Mutating a minibinder against a prolyl 4-hydroxylase domain protein

The target is a prolyl 4-hydroxylase alpha subunit Fe(2+) 2OG dioxygenase domain-containing protein from Pseudomonadota.

Target sequence: MIHVHDDFLSCYDELRAFADTADYAGEKNPVDGVIYPNINAKIPDAVRSEVIENLSDLLGRKPEKVTMFLRMSPAGVHVPHIAHHDLSMGQFSLMLYLNDHEQGGTGLLRHRRTGMSWAPEDPLFTAVAQADQNNTEAWAITSTAQMKQNRAAIFEAAQFHCALPVGGFGETPKDARTVLTVFFT

Starting minibinder sequence: DEEEEERKEVKKLAKKALRYLADQYFESEGDPEKQKEYREAFERVRKFAKEVKKDPELLKEFKKIL

Backbone model:
Amino acid sequence: MIHVHDDFLSCYDELRAFADTADYAGEKNPVDGVIYPNINAKIPDAVRSEVIENLSDLLGRKPEKVTMFLRMSPAGVHVPHIAHHDLSMGQFSLMLYLNDHEQGGTGLLRHRRTGMSWAPEDPLFTAVAQADQNNTEAWAITSTAQMKQNRAAIFEAAQFHCALPVGGFGETPKDARTVLTVFFT
Amino acid sequence: DEEEEERKEVKKLAKKALRYLADQYFESEGDPEKQKEYREAFERVRKFAKEVKKDPELLKEFKKIL
Repeated sequence: MIHVHDDFLSCYDELRAFADTADYAGEKNPVDGVIYPNINAKIPDAVRSEVIENLSDLLGRKPEKVTMFLRMSPAGVHVPHIAHHDLSMGQFSLMLYLNDHEQGGTGLLRHRRTGMSWAPEDPLFTAVAQADQNNTEAWAITSTAQMKQNRAAIFEAAQFHCALPVGGFGETPKDARTVLTVFFT
Repeated sequence: DEEEEERKEVKKLAKKALRYLADQYFESEGDPEKQKEYREAFERVRKFAKEVKKDPELLKEFKKIL
């Protein structure tokens, strides 16, 4: 289940301007040890503050364990895994889309072989899902959020999901798939 | 540094073994005795990989067996 909020940031233009010139050096996630390419975590204070304020309004409390970063996904860049969940990062995921078209988004997934839609507790099920993490035919898309400029898509981090389209698009910060990703509890 | 490369290799082999055993568990659906054997093997490999990660001397001995 994906909750969608259009026009999420009043300071969106500041985020868009930052995204055009940011340094996307990539970073190792200390939680899972995976290196994620084309990430910038130095989000401007005004953007960070408004995200937290808007999340506080939606939750009715301050969000905890907030992590946020920009991710740029140009065409042809390899990613560590296509199908995944982010339970280790928090309870919720927010994807804020920066592209000015609607040809992409986020898909929630179900593993065809096992029927899993959520991060399993059984490590045996984790192992079989990981074996299929880059095999798109092993997963059915059960729900989608279509990208739209300044749209936030919020879903539980434990749900299996993927970026759409698989493989990214574009070549530069201005035309590549660009998303502000926020994890929180 | 050589020890760190050995750790990475053991981790990779353990991950591959765990994925194989999980696959075999689901391939043996309908055969509870086979599924039980694969789950038990899975748990033994998982436990052993954790112990090897904690002990550099076990890491060296594990590599000798492989």

The structures and effects described here come from a prediction model rather than from measurement, so real binding may differ.

1. The first trial makes the mutation F42L in the starting design, which is the current lead. F42 sits on the binder's second helix and rests against P123, L124 and A127 of a target helix. Scoring F42L suggests much poorer binding. The model cannot place the variant on the target with confidence, so there are no new contacts to read. Leucine is still hydrophobic, but it is smaller and lacks a flat face, and it probably covers this nonpolar patch less well than the ring does. F42 stays.

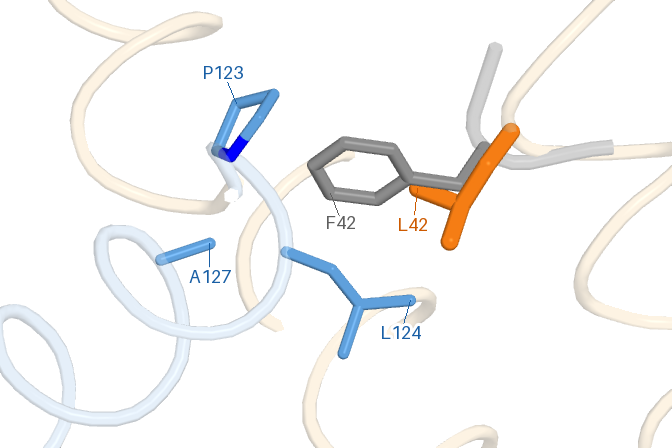
F42L, overlaid on the earlier pose by target P123, L124 and A127, with the old side chain gray, the new one orange and target residues blue. Throughout, dashed lines are the polar contacts of just the one model drawn; the description keeps to bonds found in a majority of the models.

2. Y25Q changes a tyrosine on the binder's first helix that lies against target L124. With Y25Q in place, predicted binding falls sharply, and no reliable pose emerges. Glutamine offers a flexible, polar amide where there was a broad aromatic surface, which is likely a poor trade next to an exposed leucine. The current lead keeps Y25.

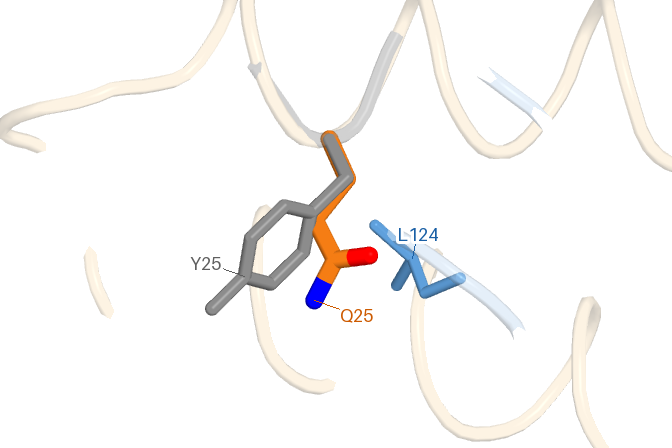
Y25Q, overlaid on the earlier pose, beside target L124.

3. This trial combines R19V, F42I and R46M. On the first helix, R19 lies along target Q130 and A131. On the second, F42 covers target P123, L124 and A127, while R46 leans on P123. Due to these mutations, the interaction is predicted to be badly undermined, and the binder's position becomes uncertain. Losing the F42 ring is a reasonable suspect given trial 1, but the other mutations could contribute too. Valine and isoleucine also branch close to the backbone, which helices tend to disfavor. None is kept.

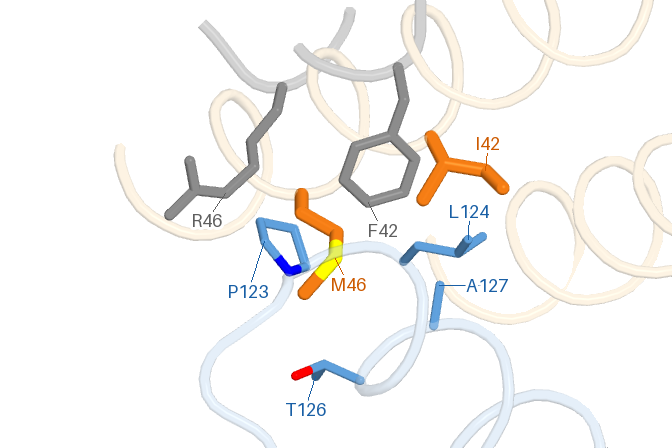
F42I and R46M with target P123, L124, T126 and A127.

4. R19E and E27D come together on the first helix. R19 contacts target Q130 and A131, and E27 forms a salt bridge with R113 in a target loop. The modelled interface after these mutations is plausibly more stable, and the variant becomes the current lead. E19 rests on the same residues as the arginine did, and D27 keeps the salt bridge with a shorter side chain. Position 19 therefore seems not to need a positive charge. Since the partners are unchanged, the contacts don't explain the gain, and neither mutation can be credited alone.

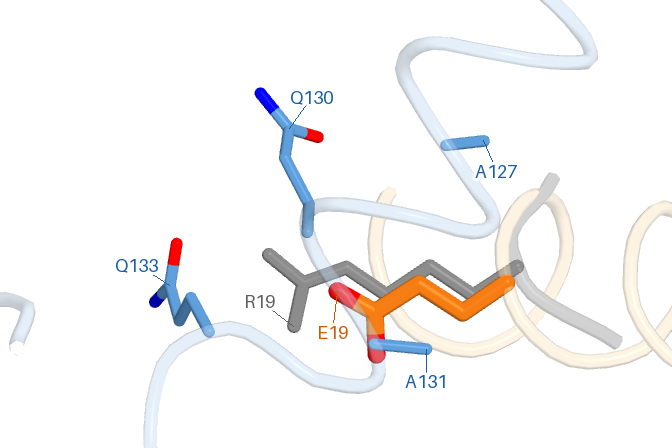
R19E with target A127, Q130, A131 and Q133.

5. Y25L replaces the tyrosine that meets target L124 with an aliphatic side chain. The sequence containing Y25L is predicted to bind far more loosely than the current lead, with no dependable placement on the target. Taken with Y25Q, this suggests that hydrophobicity alone is not enough here. The tyrosine's reach or flat shape may be what lets it sit well against L124, so it is retained.

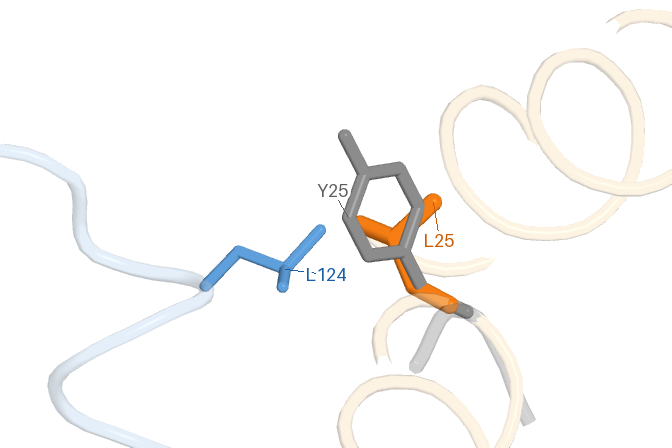
Y25L, overlaid on the earlier pose, next to target L124.

6. R39H alters a second-helix arginine that makes a salt bridge with target D122 and also lies against L124. Scoring R39H suggests poorer binding. H39 still touches L124, but it meets D122 through a hydrogen bond instead of a salt bridge, and the binder's E43 now sits close to D122, acid against acid. Histidine is shorter and mostly neutral, so the likely cost is a lost charge pair along with some new repulsion. R39 stays.

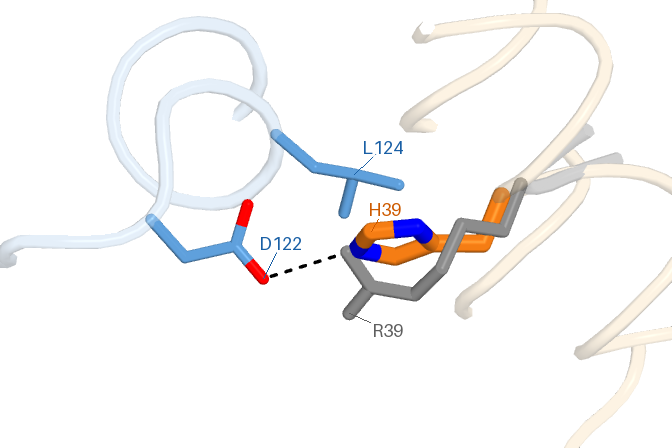
R39H with target D122 and L124.

7. This trial pairs L18Y with Y25F on the first helix. L18 only grazes target A127, while Y25 rests on L124. With both mutations in place, predicted binding drops steeply, and the model finds no convincing pose. Y25F removes only a hydroxyl, so it is tempting to conclude that the hydroxyl matters. However, L18Y adds a bulky ring that could disturb the interface or the binder's own packing, and this trial cannot separate those explanations. Both mutations are dropped.

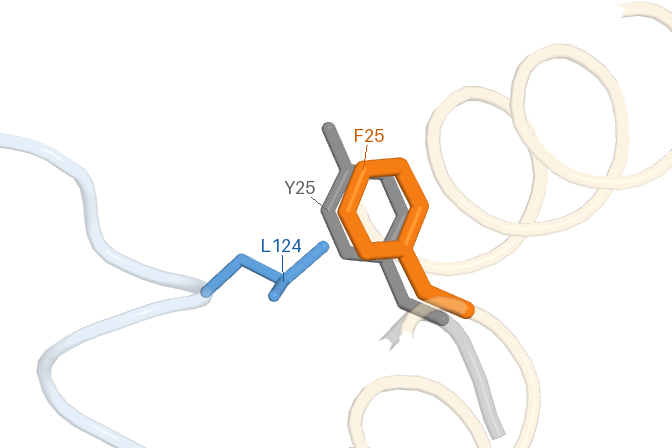
Y25F beside target L124.

8. R39E reverses the charge of the binder residue that pairs with target D122 and contacts L124. Due to R39E, the modelled interaction is severely undermined, to the point that the pose cannot be trusted. A glutamate here would face the target's aspartate and presumably repel it. Position 39 now shows a sensible trend: arginine does best, mostly neutral histidine does worse, and an acid does far worse. The current lead is unchanged.

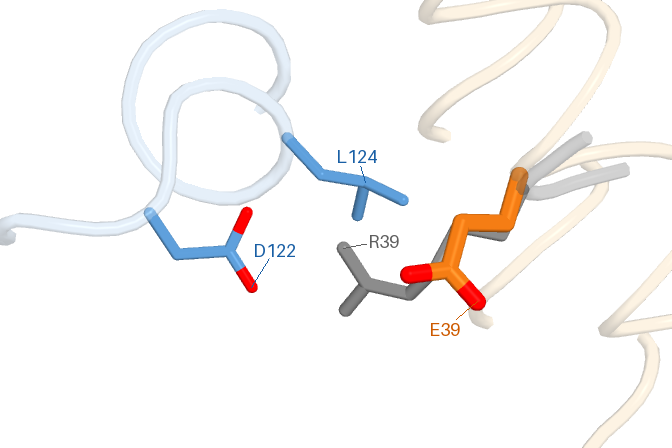
R39E, overlaid on the earlier pose, with target D122 and L124.

9. L18Y is tried again, this time with Y25I. The original L18 brushes target A127, and Y25 sits against L124. The predicted interface after these mutations is plausibly much less stable, and the binder has no well-defined position. Isoleucine, like leucine, lacks the tyrosine's length and ring, which fits the earlier results at 25. Because L18Y again comes with a Y25 mutation, its own effect remains unknown. Neither is carried forward.

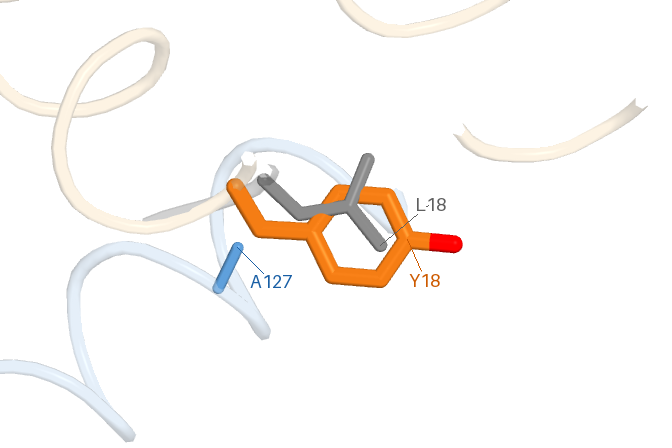
L18Y, overlaid on the earlier pose, near target A127.

10. D23T changes a first-helix aspartate that engages target R113 through both a salt bridge and a backbone hydrogen bond. The sequence containing D23T is predicted to bind more tightly, and it becomes the current lead. T23 gives up those polar interactions and makes only light contact with R113, V128 and A131. One possible reason is that a small, neutral side chain with a methyl group suits the nonpolar V128 and A131 better than a carboxylate, which is costly to strip of water. D27 is also available to pair with R113, so the acid at 23 may have been redundant.

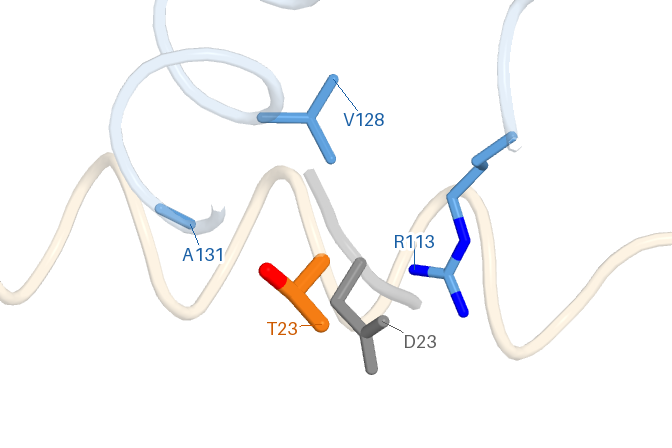
D23T with target R113, V128 and A131.

11. K53E reverses a charge on the binder's second helix, at a residue with no persistent contact with the target. Scoring K53E suggests essentially unchanged binding. E53 makes no lasting contact either, which probably explains why this reversal matters so little compared with R39E. The current lead keeps K53.

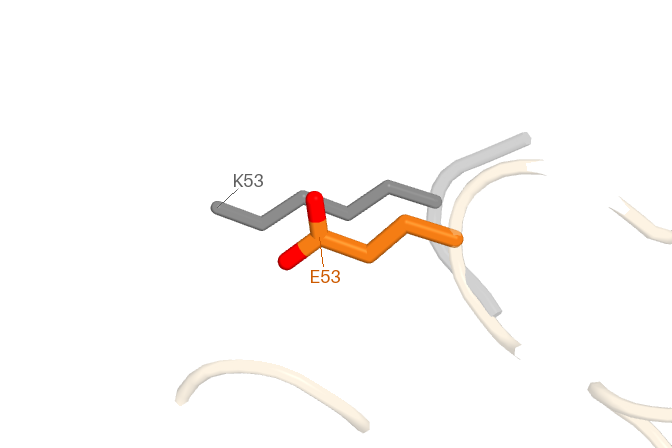
K53E, with no target residue close enough to be drawn.

12. This trial makes L18I, F26W and F42L together. L18 is at the margin by target A127, and F42 lies over P123, L124 and A127. F26, on the first helix, nestles among target R113, T114, L124, F125 and V128, bridging the loop and the helix. With these mutations in place, predicted binding falls a long way, and no trustworthy pose remains. F42L was very damaging alone in trial 1 and could account for this. Tryptophan may also be too large for the space F26 fills, but that is not tested separately. All are discarded.

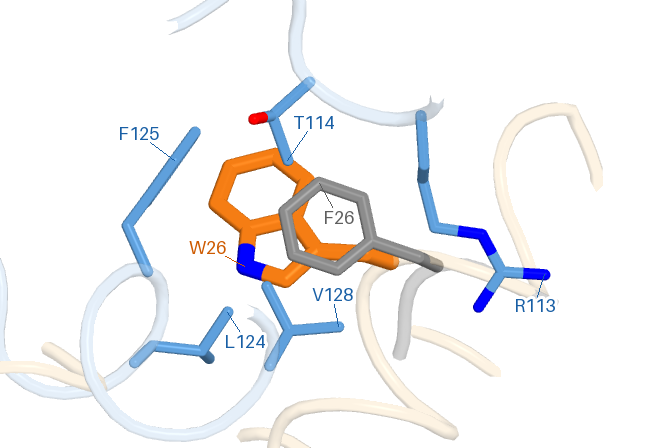
F26W, overlaid on the earlier pose, among target R113, T114, L124, F125 and V128.

13. E19Y, A22W and T23E all fall on the first helix. E19 lies along target Q130 and A131, A22 fits against L124, A127 and V128, and T23 lightly touches R113, V128 and A131. Due to this combination, the interaction is expected to be greatly weakened, and the model cannot settle on a placement. An alanine with such close neighbors probably leaves little room for tryptophan, which could force the helices apart. T23E also restores an acid where removing one helped. The blame cannot be assigned firmly, and the current lead stands.

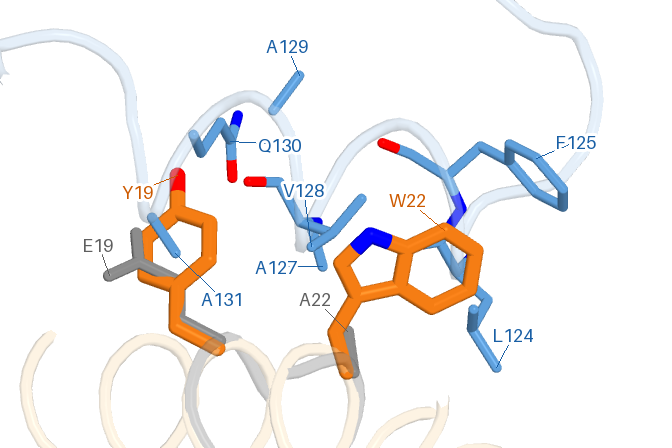
A22W and E19Y, overlaid on the earlier pose, with target L124, F125, A127, V128, A129, Q130 and A131.

14. R46Y and F48A on the second helix are combined with E57K on the third. R46 leans on target P123, whereas F48 and E57 have no sustained contact with the target. The modelled interface after these mutations is plausibly more stable, and this variant becomes the current lead with all of them included. Y46 rests on P123, while A48 and K57 still make no regular contact. Aromatic rings often stack well on proline, so R46Y is an appealing explanation. It is not isolated, though, and the other mutations could act through the binder's fold or overall charge.

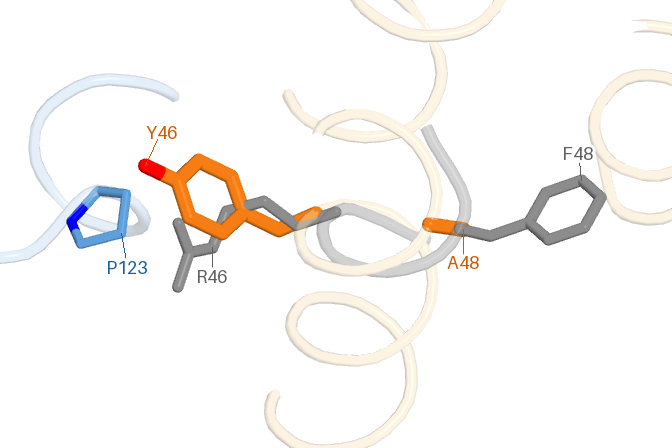
R46Y and F48A, with target P123.

15. D1S changes the binder's N-terminal residue, which sits in a loop and has no consistent contact with the target. The sequence containing D1S is predicted to bind about as tightly as the current lead. S1 likewise stays clear of the target, so removing this charge probably has little to act on. D1 is kept.

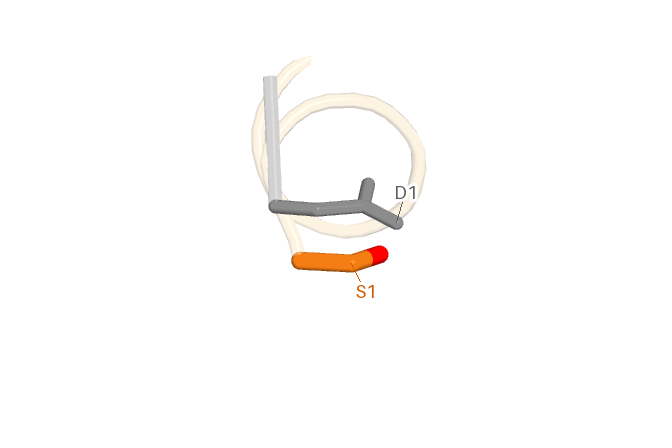
D1S, with no target residue near enough to be shown.

16. This trial combines E19M, F26R and F42M. E19 contacts target Q130 and A131, F26 sits among R113, T114, L124, F125 and V128, and F42 covers P123, L124 and A127. Scoring the combination suggests far poorer binding, with no credible pose. F26R would put a positive charge into a largely nonpolar site beside the target's R113, and F42M swaps a rigid ring for a flexible chain. Either could be costly, and the part played by E19M is unknown. None is adopted.

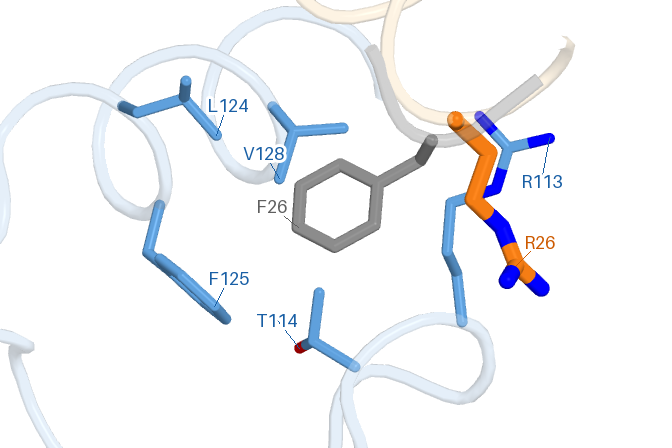
F26R, overlaid on the earlier pose, with target R113, T114, L124, F125 and V128.

The best design overall is the one from trial 14, carrying R19E, D23T, E27D, R46Y, F48A and E57K. It is predicted to bind far better than the starting design, and its interface is modelled with confidence.

Final sequence: DEEEEERKEVKKLAKKALEYLATQYFDSEGDPEKQKEYREAFERVYKAAKEVKKDPKLLKEFKKIL

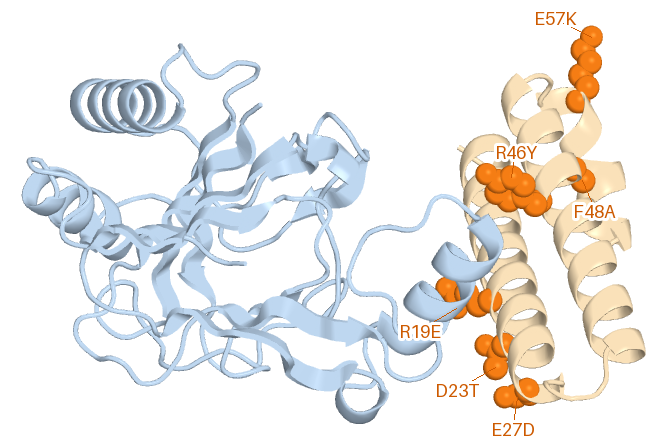
The whole final complex, with the target pale blue, the binder pale orange and side chains that differ from the start as orange spheres.

For this target, the predictions favor aromatic side chains around the nonpolar helix face formed by P123, L124, A127 and V128. On the binder, that means Y25 against L124 and F42 across P123, L124 and A127, since leucine fares very badly at either position. F26 between the target's helix and loop and a small A22 also look worth keeping, although both were only changed alongside other residues.

Around that core, the predictions favor a positive R39 opposite target D122 and a small, neutral threonine at 23 rather than aspartate. The best design also has an acid at 27 paired with target R113, glutamate at 19 along Q130 and A131, and tyrosine at 46 on P123, though their individual contributions are unresolved. Positions 1 and 53 appear to matter little. The changes to avoid are an acid facing D122, loss of the rings at 25 or 42 and, more tentatively, extra bulk at 22 or a charge at 26.